The target is a low-complexity protein from Cyanophyceae.

Target sequence: MNAEELLQRYAAGERDFTGVKLARVRLLDVNLSRAIFREADLSNASLDWTNLSYADLSYASLKGARLGEAALTGANLEGADLSGVVCGQTGFFDANLSHANLRRAILTETSFDDANLSHADLREASYFSINRCKGATFNETIMPDGSIRNDAV

Starting binder: SKEIAHNAIFEMKKIVKFYSKAEAKELIREFLDEFSKEEVKNILELFEKHLDQYSLSEEKKDIILNALEEKV

This is the structural model for those sequences.
């Protein structure tokens, strides 16, 4: 599946893209809110300025994806592979990031306010800031330095 | 709902980043006419809650705040 086909189906009302192969897809400034990308391959995708609010990205691969100024508000990212993602001014407000792999993610000015980071792995993430995690849940969360955190901010 | 408010804020952020001050004011006012007063109130409350997290200049924050306050 390519970007054009995806956007045509979405515009036609389709929401279920479970398991689709969209590695390295370029989706700039598009609306994919509430789309179901469960177990999808979005590795190395360019998703800058994309609205993925309330999308189901559970168990998807976003490894190495670019998410600059993307919105993932309320998205389900449970068990997703976000290793090496490049964020900048990205919003994960209210997102479910439980069990997500965020190893080596670049999280410049990225908010996790009210997000669930239970069992998330942030080892070696850059620019992670606790000041951008107001209301977030930490439960067995591996912090960038490898320490375990168990509290809410 | 909280989803409506988050989506609205995302759209207004794009408007203030890509348009001039005058154009952004006009576009945001038109955009907000699509919402009820109760919805605008919820958008305002959410925007204020996370104000420091949106990576906006004070001028761009004021454009959004003023438009929301006018519609409440």
């Amino acid at each position: 599946m390519n970007a054009e086909e995806l956007l045509q189906r979405y515009a036609a009302g389709e929401r279920d893209f479970t398991g689709v192969k969209l590695a390295r897809v370029r989706l700039l400034d598009v609306n994919l809110s509430r789309a179901i990308f469960r177990e999808a391959d979005l590795s190395n995708a360019s998703l800058d300025w994309t609205n993925l609010s309330y999308a189901d990205l559970s168990y998807a691969s976003l490894k190495g994806a670019r998410l600059g100024e993307a919105a993932l508000t309320g998205a389900n990212l449970e068990g997703a592979d976000l290793s090496g993602v490049v964020c900048g001014q990205t919003g994960f407000f209210d997102a479910n990031l439980s069990h997500a792999n965020l190893r080596r993610a670049i999280l410049t000015e990225t908010s996790f306010d009210d997000a669930n980071l239970s069992h998330a792995d942030l080892r070696e993430a850059s620019y992670f800031s606790i000041n951008r995690c107001k209301g977030a849940t930490f439960n067995e969360t591996i912090m960038p330095d490898g320490s375990i955190r168990n509290d809410a901010v | 709902s909280k989803e409506i408010a988050h989506n609205a804020i995302f759209e207004m952020k794009k408007i203030v980043k890509f348009y001039s001050k005058a154009e952004a004011k006009e576009l945001i006012r038109e955009f907000l006419d699509e919402f009820s007063k109760e919805e605008v109130k919820n958008i305002l409350e959410l925007f204020e809650k996370h104000l420091d997290q949106y990576s906006l200049s004070e001028e761009k924050k004021d454009i959004i705040l003023n438009a929301l306050e006018e519609k409440v």

All structures and changes in binding described here are predicted rather than measured.

Problem: The binder's Glu3, on helix 1, forms a salt bridge with target Arg34 and meets target Tyr54 through packing and a backbone hydrogen bond. What is the verdict on isoleucine in place of Glu3: tighter, looser or the same predicted binding?

Solution: Looser. The variant cannot be placed reliably on the target, so its contacts are unknown. Losing the charge that pairs with Arg34 is the likely cause. The starting binder remains the parent sequence, the best design so far and the basis for the next round.

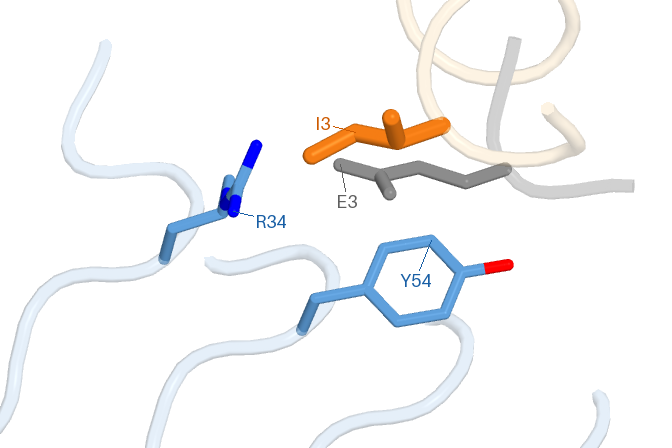
Isoleucine in place of Glu3, with the old side chain gray, the new one orange, and target Arg34 and Tyr54 blue. These views use one predicted model apiece and draw its polar contacts as dashes; the description keeps to bonds found in a majority of the models.

Problem: Further along helix 1, Phe18 rests against target Trp49. Is arginine in place of Phe18 good or bad for predicted binding?

Solution: Good. Arg18 still lies against Trp49 and adds a salt bridge to target Asp29. Arginine probably suits this spot because its long side chain can cover an aromatic ring while its charged tip reaches a nearby acid. The change enters the parent sequence.

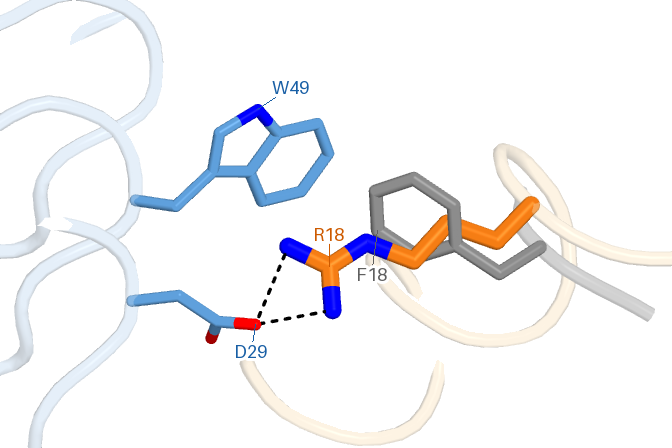
Arginine in place of Phe18, with target Asp29 and Trp49.

Problem: The binder's Glu3 still pairs with target Arg34 and leans on target Tyr54. Is modelled binding diminished with aspartate in place of Glu3?

Solution: Yes, greatly, and no dependable bound arrangement emerges. Aspartate keeps the negative charge but is one carbon shorter. Taken with the isoleucine result, this suggests that the position needs both charge and reach. Glu3 stays.

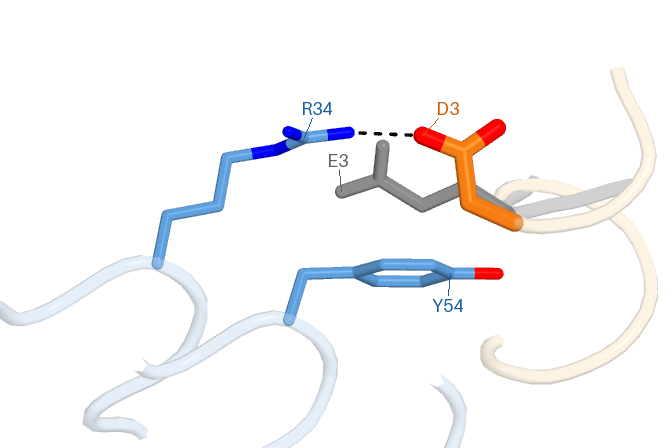
Aspartate in place of Glu3, with target Arg34 and Tyr54.

Problem: The binder's Arg18 touches target Asp29 and Trp49. Its His50, on helix 3, lies against target Phe93 and Asp113 and hydrogen-bonds to the latter. Can leucine in place of Arg18, together with tyrosine in place of His50, be regarded as beneficial?

Solution: No, the pair is predicted to be detrimental. Leu18 makes no lasting contact. Tyr50 packs against target Phe93, Asp113 and Asp114, with its hydrogen bond now going to Asp114. Elsewhere, binder His6 loses Phe93, while binder Glu3 gains packing with target Arg34 and binder Gln53 a hydrogen bond to target Arg132. The lost Asp29 salt bridge may matter, but this round cannot separate the changes. Neither is kept.

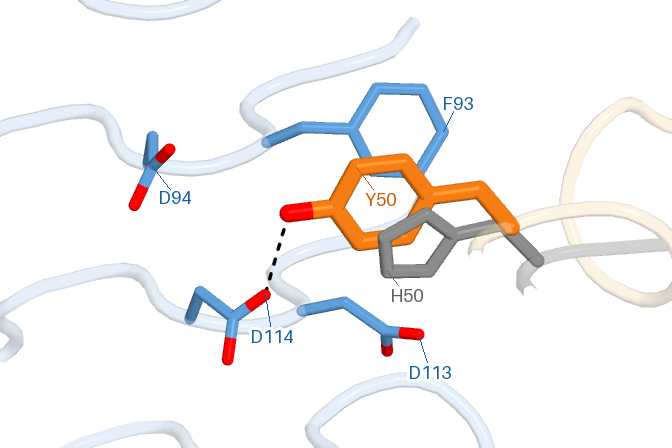
Tyrosine in place of His50, with target Phe93, Asp94, Asp113 and Asp114.

Problem: Ser55, in the binder loop after helix 3, touches target Gln89 and hydrogen-bonds to target Glu109. Does arginine in place of Ser55 weaken or strengthen the binder's grip?

Solution: It sharply weakens the predicted grip, leaving the binder's placement uncertain. A nearby glutamate does not guarantee a useful salt bridge, and arginine may simply be too bulky here. The parent sequence is unchanged.

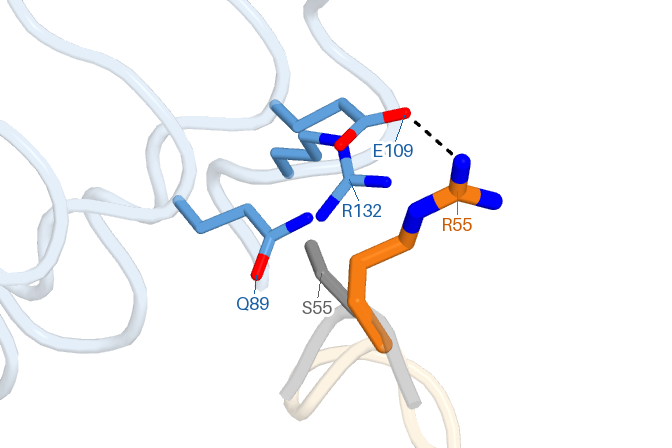
Arginine in place of Ser55, with target Gln89, Glu109 and Arg132.

Problem: His6, on the binder's helix 1, sits against target Thr73 and Phe93. Suppose phenylalanine were present in place of His6. Would this be a poorer binder?

Solution: No, it is predicted to be a better one. Phe6 touches the same target residues, and binder Gln53 gains contact with target Ser111. A larger, less polar ring probably fits better against the threonine methyl group and the aromatic ring of Phe93. Phe6 is carried forward.

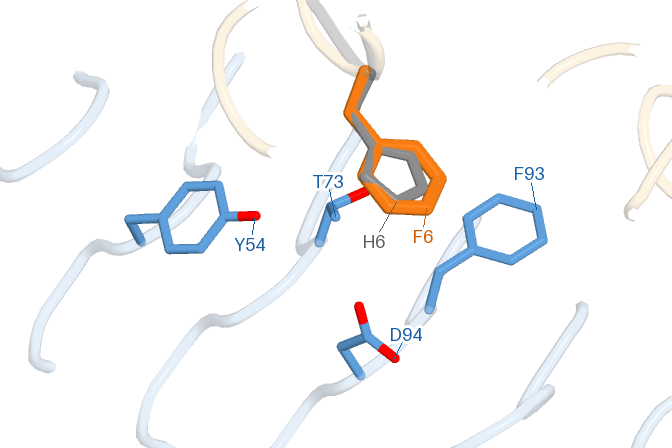
Phenylalanine in place of His6, with target Tyr54, Thr73, Phe93 and Asp94.

Problem: The binder's Phe6 covers target Thr73 and Phe93, while Lys14 on the same helix pairs with target Asp29 and lies along target Trp49. With valine in place of Phe6 and isoleucine in place of Lys14, is computed binding tighter, looser or the same?

Solution: Much looser, with no trustworthy complex to inspect. The variant gives up both an aromatic ring and a positive charge, and both new residues are beta-branched, a shape that helices tend to disfavor. Any of these could contribute. Both changes are dropped.

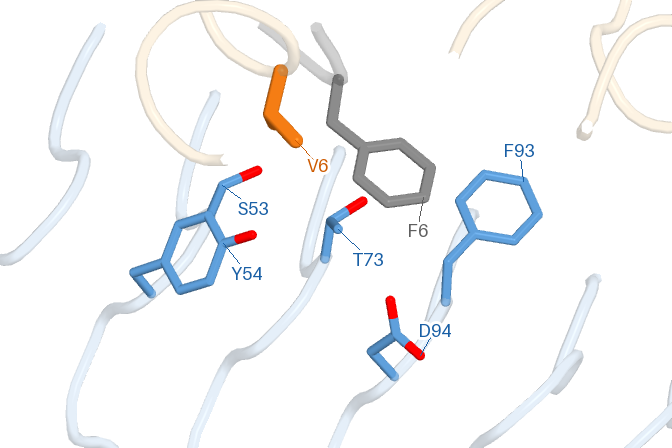
Valine in place of Phe6, with target Ser53, Tyr54, Thr73, Phe93 and Asp94.

Problem: The binder's Ser55 contacts target Gln89 and hydrogen-bonds to target Glu109. Is glycine in place of Ser55 good or bad for predicted binding?

Solution: Neither good nor bad. Gly55 only grazes those residues, while binder Lys13 gains a salt bridge to target Glu69. Either the serine's hydrogen bond is worth little or the new pairing offsets its loss. The parent sequence keeps Ser55.

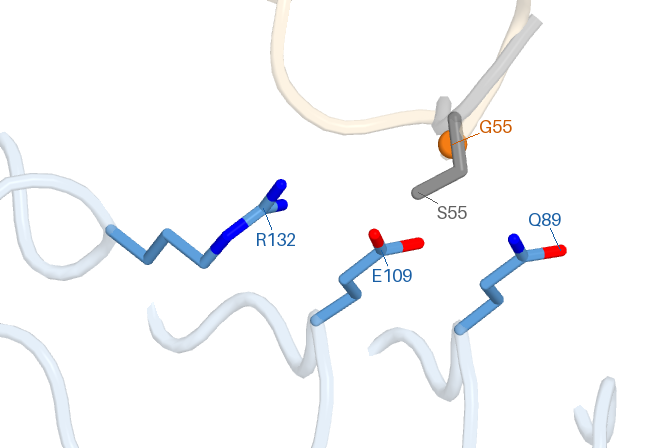
Glycine in place of Ser55, with target Gln89, Glu109 and Arg132.

Problem: Glu45, on the binder's helix 3, has no persistent contact with the target. Is binding diminished with alanine in place of Glu45?

Solution: No, predicted binding is about the same. Ala45 also stays clear of the target, which probably explains the indifference. The change is not adopted.

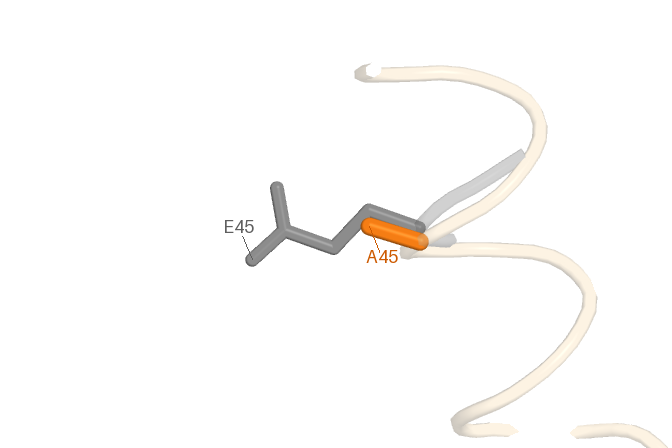
Alanine in place of Glu45, with no target residue close enough to show.

Problem: The binder's Phe6 lies against target Thr73 and Phe93. Can alanine in place of Phe6 be considered beneficial for engaging the target?

Solution: No, it is computed to be detrimental. Ala6 keeps Thr73 but no longer reaches Phe93. Binder Lys2 also loses its salt bridge to target Asp94, although binder Asn7 gains a hydrogen bond to target Ser33. A methyl group seems too small to span this patch, so Phe6 stays.

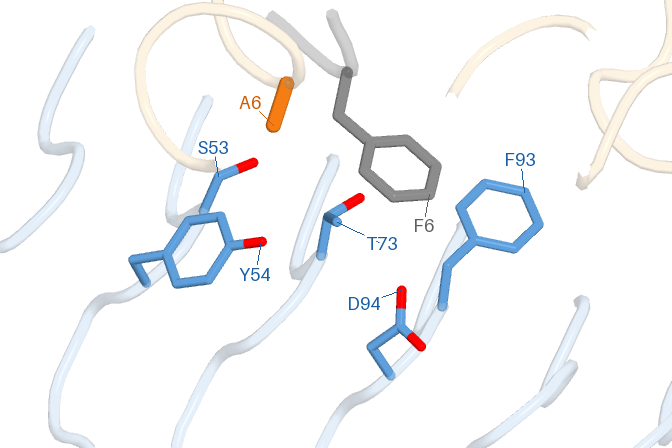
Alanine in place of Phe6, with target Ser53, Tyr54, Thr73, Phe93 and Asp94.

Problem: In the loop, the binder's own Tyr54 rests on target Phe93, and its Ser55 touches target Gln89 and Glu109. Do phenylalanine in place of Tyr54 and glycine in place of Ser55 together weaken or strengthen the grip?

Solution: They strengthen the modelled grip. Phe54 stays on Phe93, Gly55 just brushes Gln89, and binder Lys13 again pairs with target Glu69. Glycine alone makes little difference to this same parent sequence, so the gain probably comes from Phe54, alone or in concert with Gly55. A ring without a hydroxyl may better suit the nonpolar contact. Both changes enter the parent sequence.

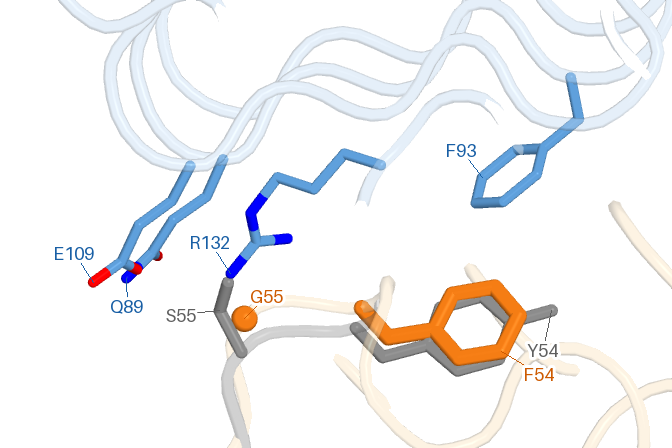
Phenylalanine in place of Tyr54 and glycine in place of Ser55, with target Gln89, Phe93, Glu109 and Arg132.

Problem: The binder's Lys17, on helix 1, lies on target Trp49, pairs with Glu69 and hydrogen-bonds to Gln89. Its loop residue Gln53 nestles among target Phe93, Ser111, Asp113 and Arg132, hydrogen-bonding to the last. Suppose arginine stood in place of Lys17 and alanine in place of Gln53. Would the binder be poorer?

Solution: Yes, far poorer by prediction. Arg17 preserves the lysine's interactions, but Ala53 retains only Phe93. Binder Lys13 also loses its salt bridge to Glu69 and its hydrogen bond to the Gln89 backbone. Trimming Gln53 is a plausible cause, though the larger arginine may also displace Lys13. Neither change is kept.

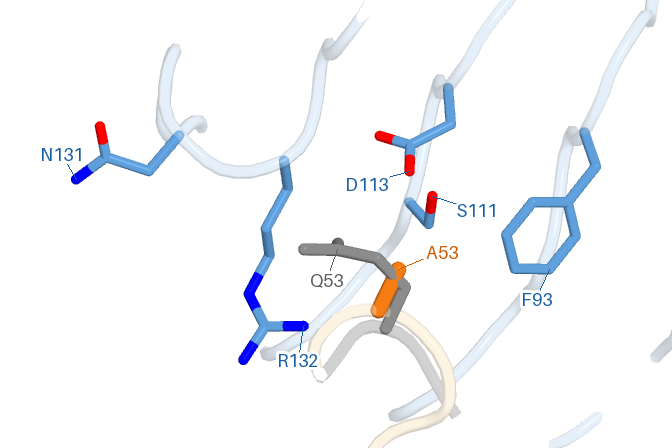
Alanine in place of Gln53, with target Phe93, Ser111, Asp113, Asn131 and Arg132.

Problem: On the binder's helix 1, Phe6 covers target Thr73 and Phe93, and Phe10 covers target Trp49, Asn51 and Ala71. What is the verdict on alanine in place of Phe6 plus leucine in place of Phe10: tighter, looser or the same?

Solution: Predicted binding is far looser. Ala6 loses Phe93 and Leu10 loses Trp49. Binder Lys2 and Gln53 also part from target Asp94 and Asp113, respectively, and new contacts with target Tyr54 and Ser33 do not compensate. The drop exceeds that with Ala6 alone, suggesting that the ring of Phe10 matters too. Both phenylalanines stay.

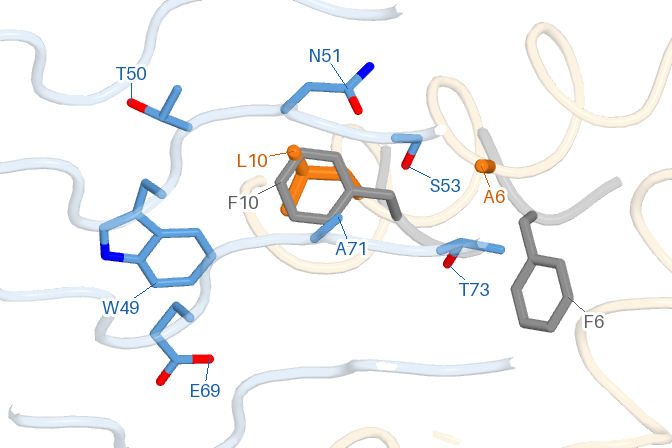
Alanine in place of Phe6 and leucine in place of Phe10, with target residues including Trp49, Asn51, Ala71 and Thr73.

Problem: Glu58, on the binder's helix 4, makes no sustained contact with the target. Is aspartate in place of Glu58 good or bad for computed binding?

Solution: Neither. Asp58 likewise has no regular partner on the target, and shortening an acid away from the interface presumably costs little. The parent sequence stands.

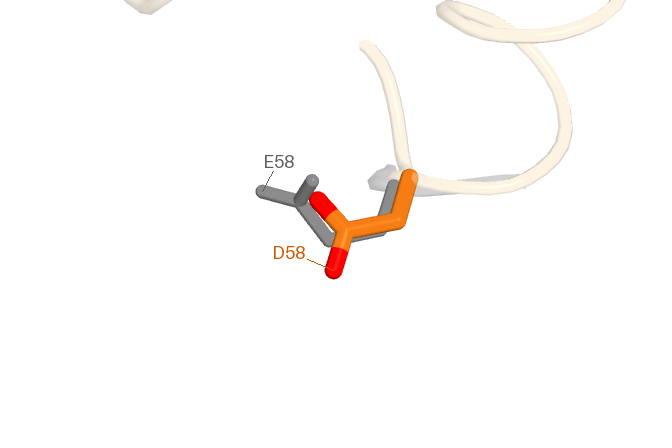
Aspartate in place of Glu58, with no target residue near enough to draw.

Problem: The binder's Arg18 pairs with target Asp29 and rests on target Trp49. Is binding diminished with phenylalanine back in place of Arg18?

Solution: Yes, predicted binding is diminished. Phe18 cannot form the salt bridge, and here it does not hold on to Trp49 either. This reversal supports the inference that the site rewards a positive charge over a purely hydrophobic side chain. Arg18 stays.

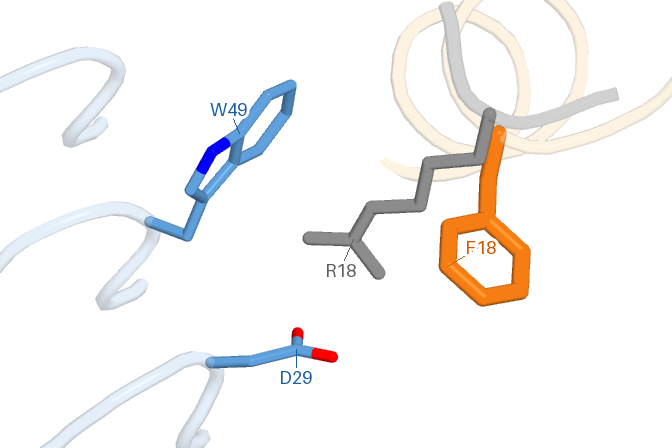
Phenylalanine in place of Arg18, with target Asp29 and Trp49.

Problem: The binder's loop residue Phe54 sits against target Phe93. Can isoleucine in place of Phe54 be regarded as beneficial?

Solution: No, it is predicted to be highly detrimental. Ile54 has no stable contact with the target. Tyrosine and phenylalanine both reach Phe93, so the length and flat face of a ring appear to matter beyond hydrophobicity alone. Phe54 is retained.

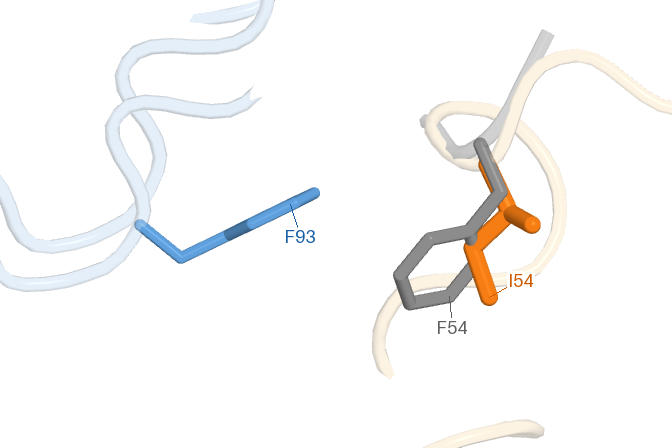
Isoleucine in place of Phe54, with target Phe93.

The best design overall has phenylalanine in place of His6, arginine in place of Phe18, phenylalanine in place of Tyr54 and glycine in place of Ser55. It is predicted to bind far better than the starting binder, and its interface is modelled with confidence.

Final binder: SKEIAFNAIFEMKKIVKRYSKAEAKELIREFLDEFSKEEVKNILELFEKHLDQFGLSEEKKDIILNALEEKV

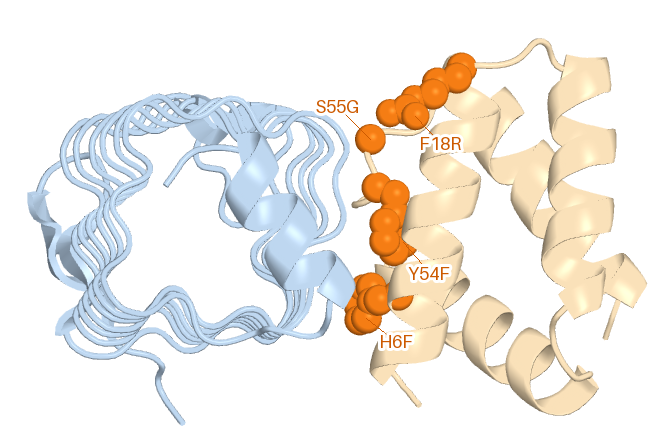
The whole final complex, with the target pale blue, the binder pale orange and the side chains that differ from the start as orange spheres.

For this target, the predictions favor an aromatic center surrounded by charged and polar contacts. Phenylalanines at binder positions 6 and 54 meet target Phe93, and another at position 10 reaches target Trp49. Around them, the favored residues are glutamate at position 3 for target Arg34 and arginine at position 18 for target Asp29 and Trp49.

Binder Lys14, Lys17, His50 and Gln53 also look worth keeping, although each is altered only alongside another change. Binder Lys2, Lys13 and Lys49 pair with target Asp94, Glu69 and Asp114, respectively, but their value is untested. Position 55 suits a small residue such as serine or glycine, while positions 45 and 58 tolerate the changes tried.

The predictions argue against replacing the central rings with small or branched side chains, shortening or neutralizing binder Glu3, removing the positive charge at position 18, and putting a bulky arginine at position 55.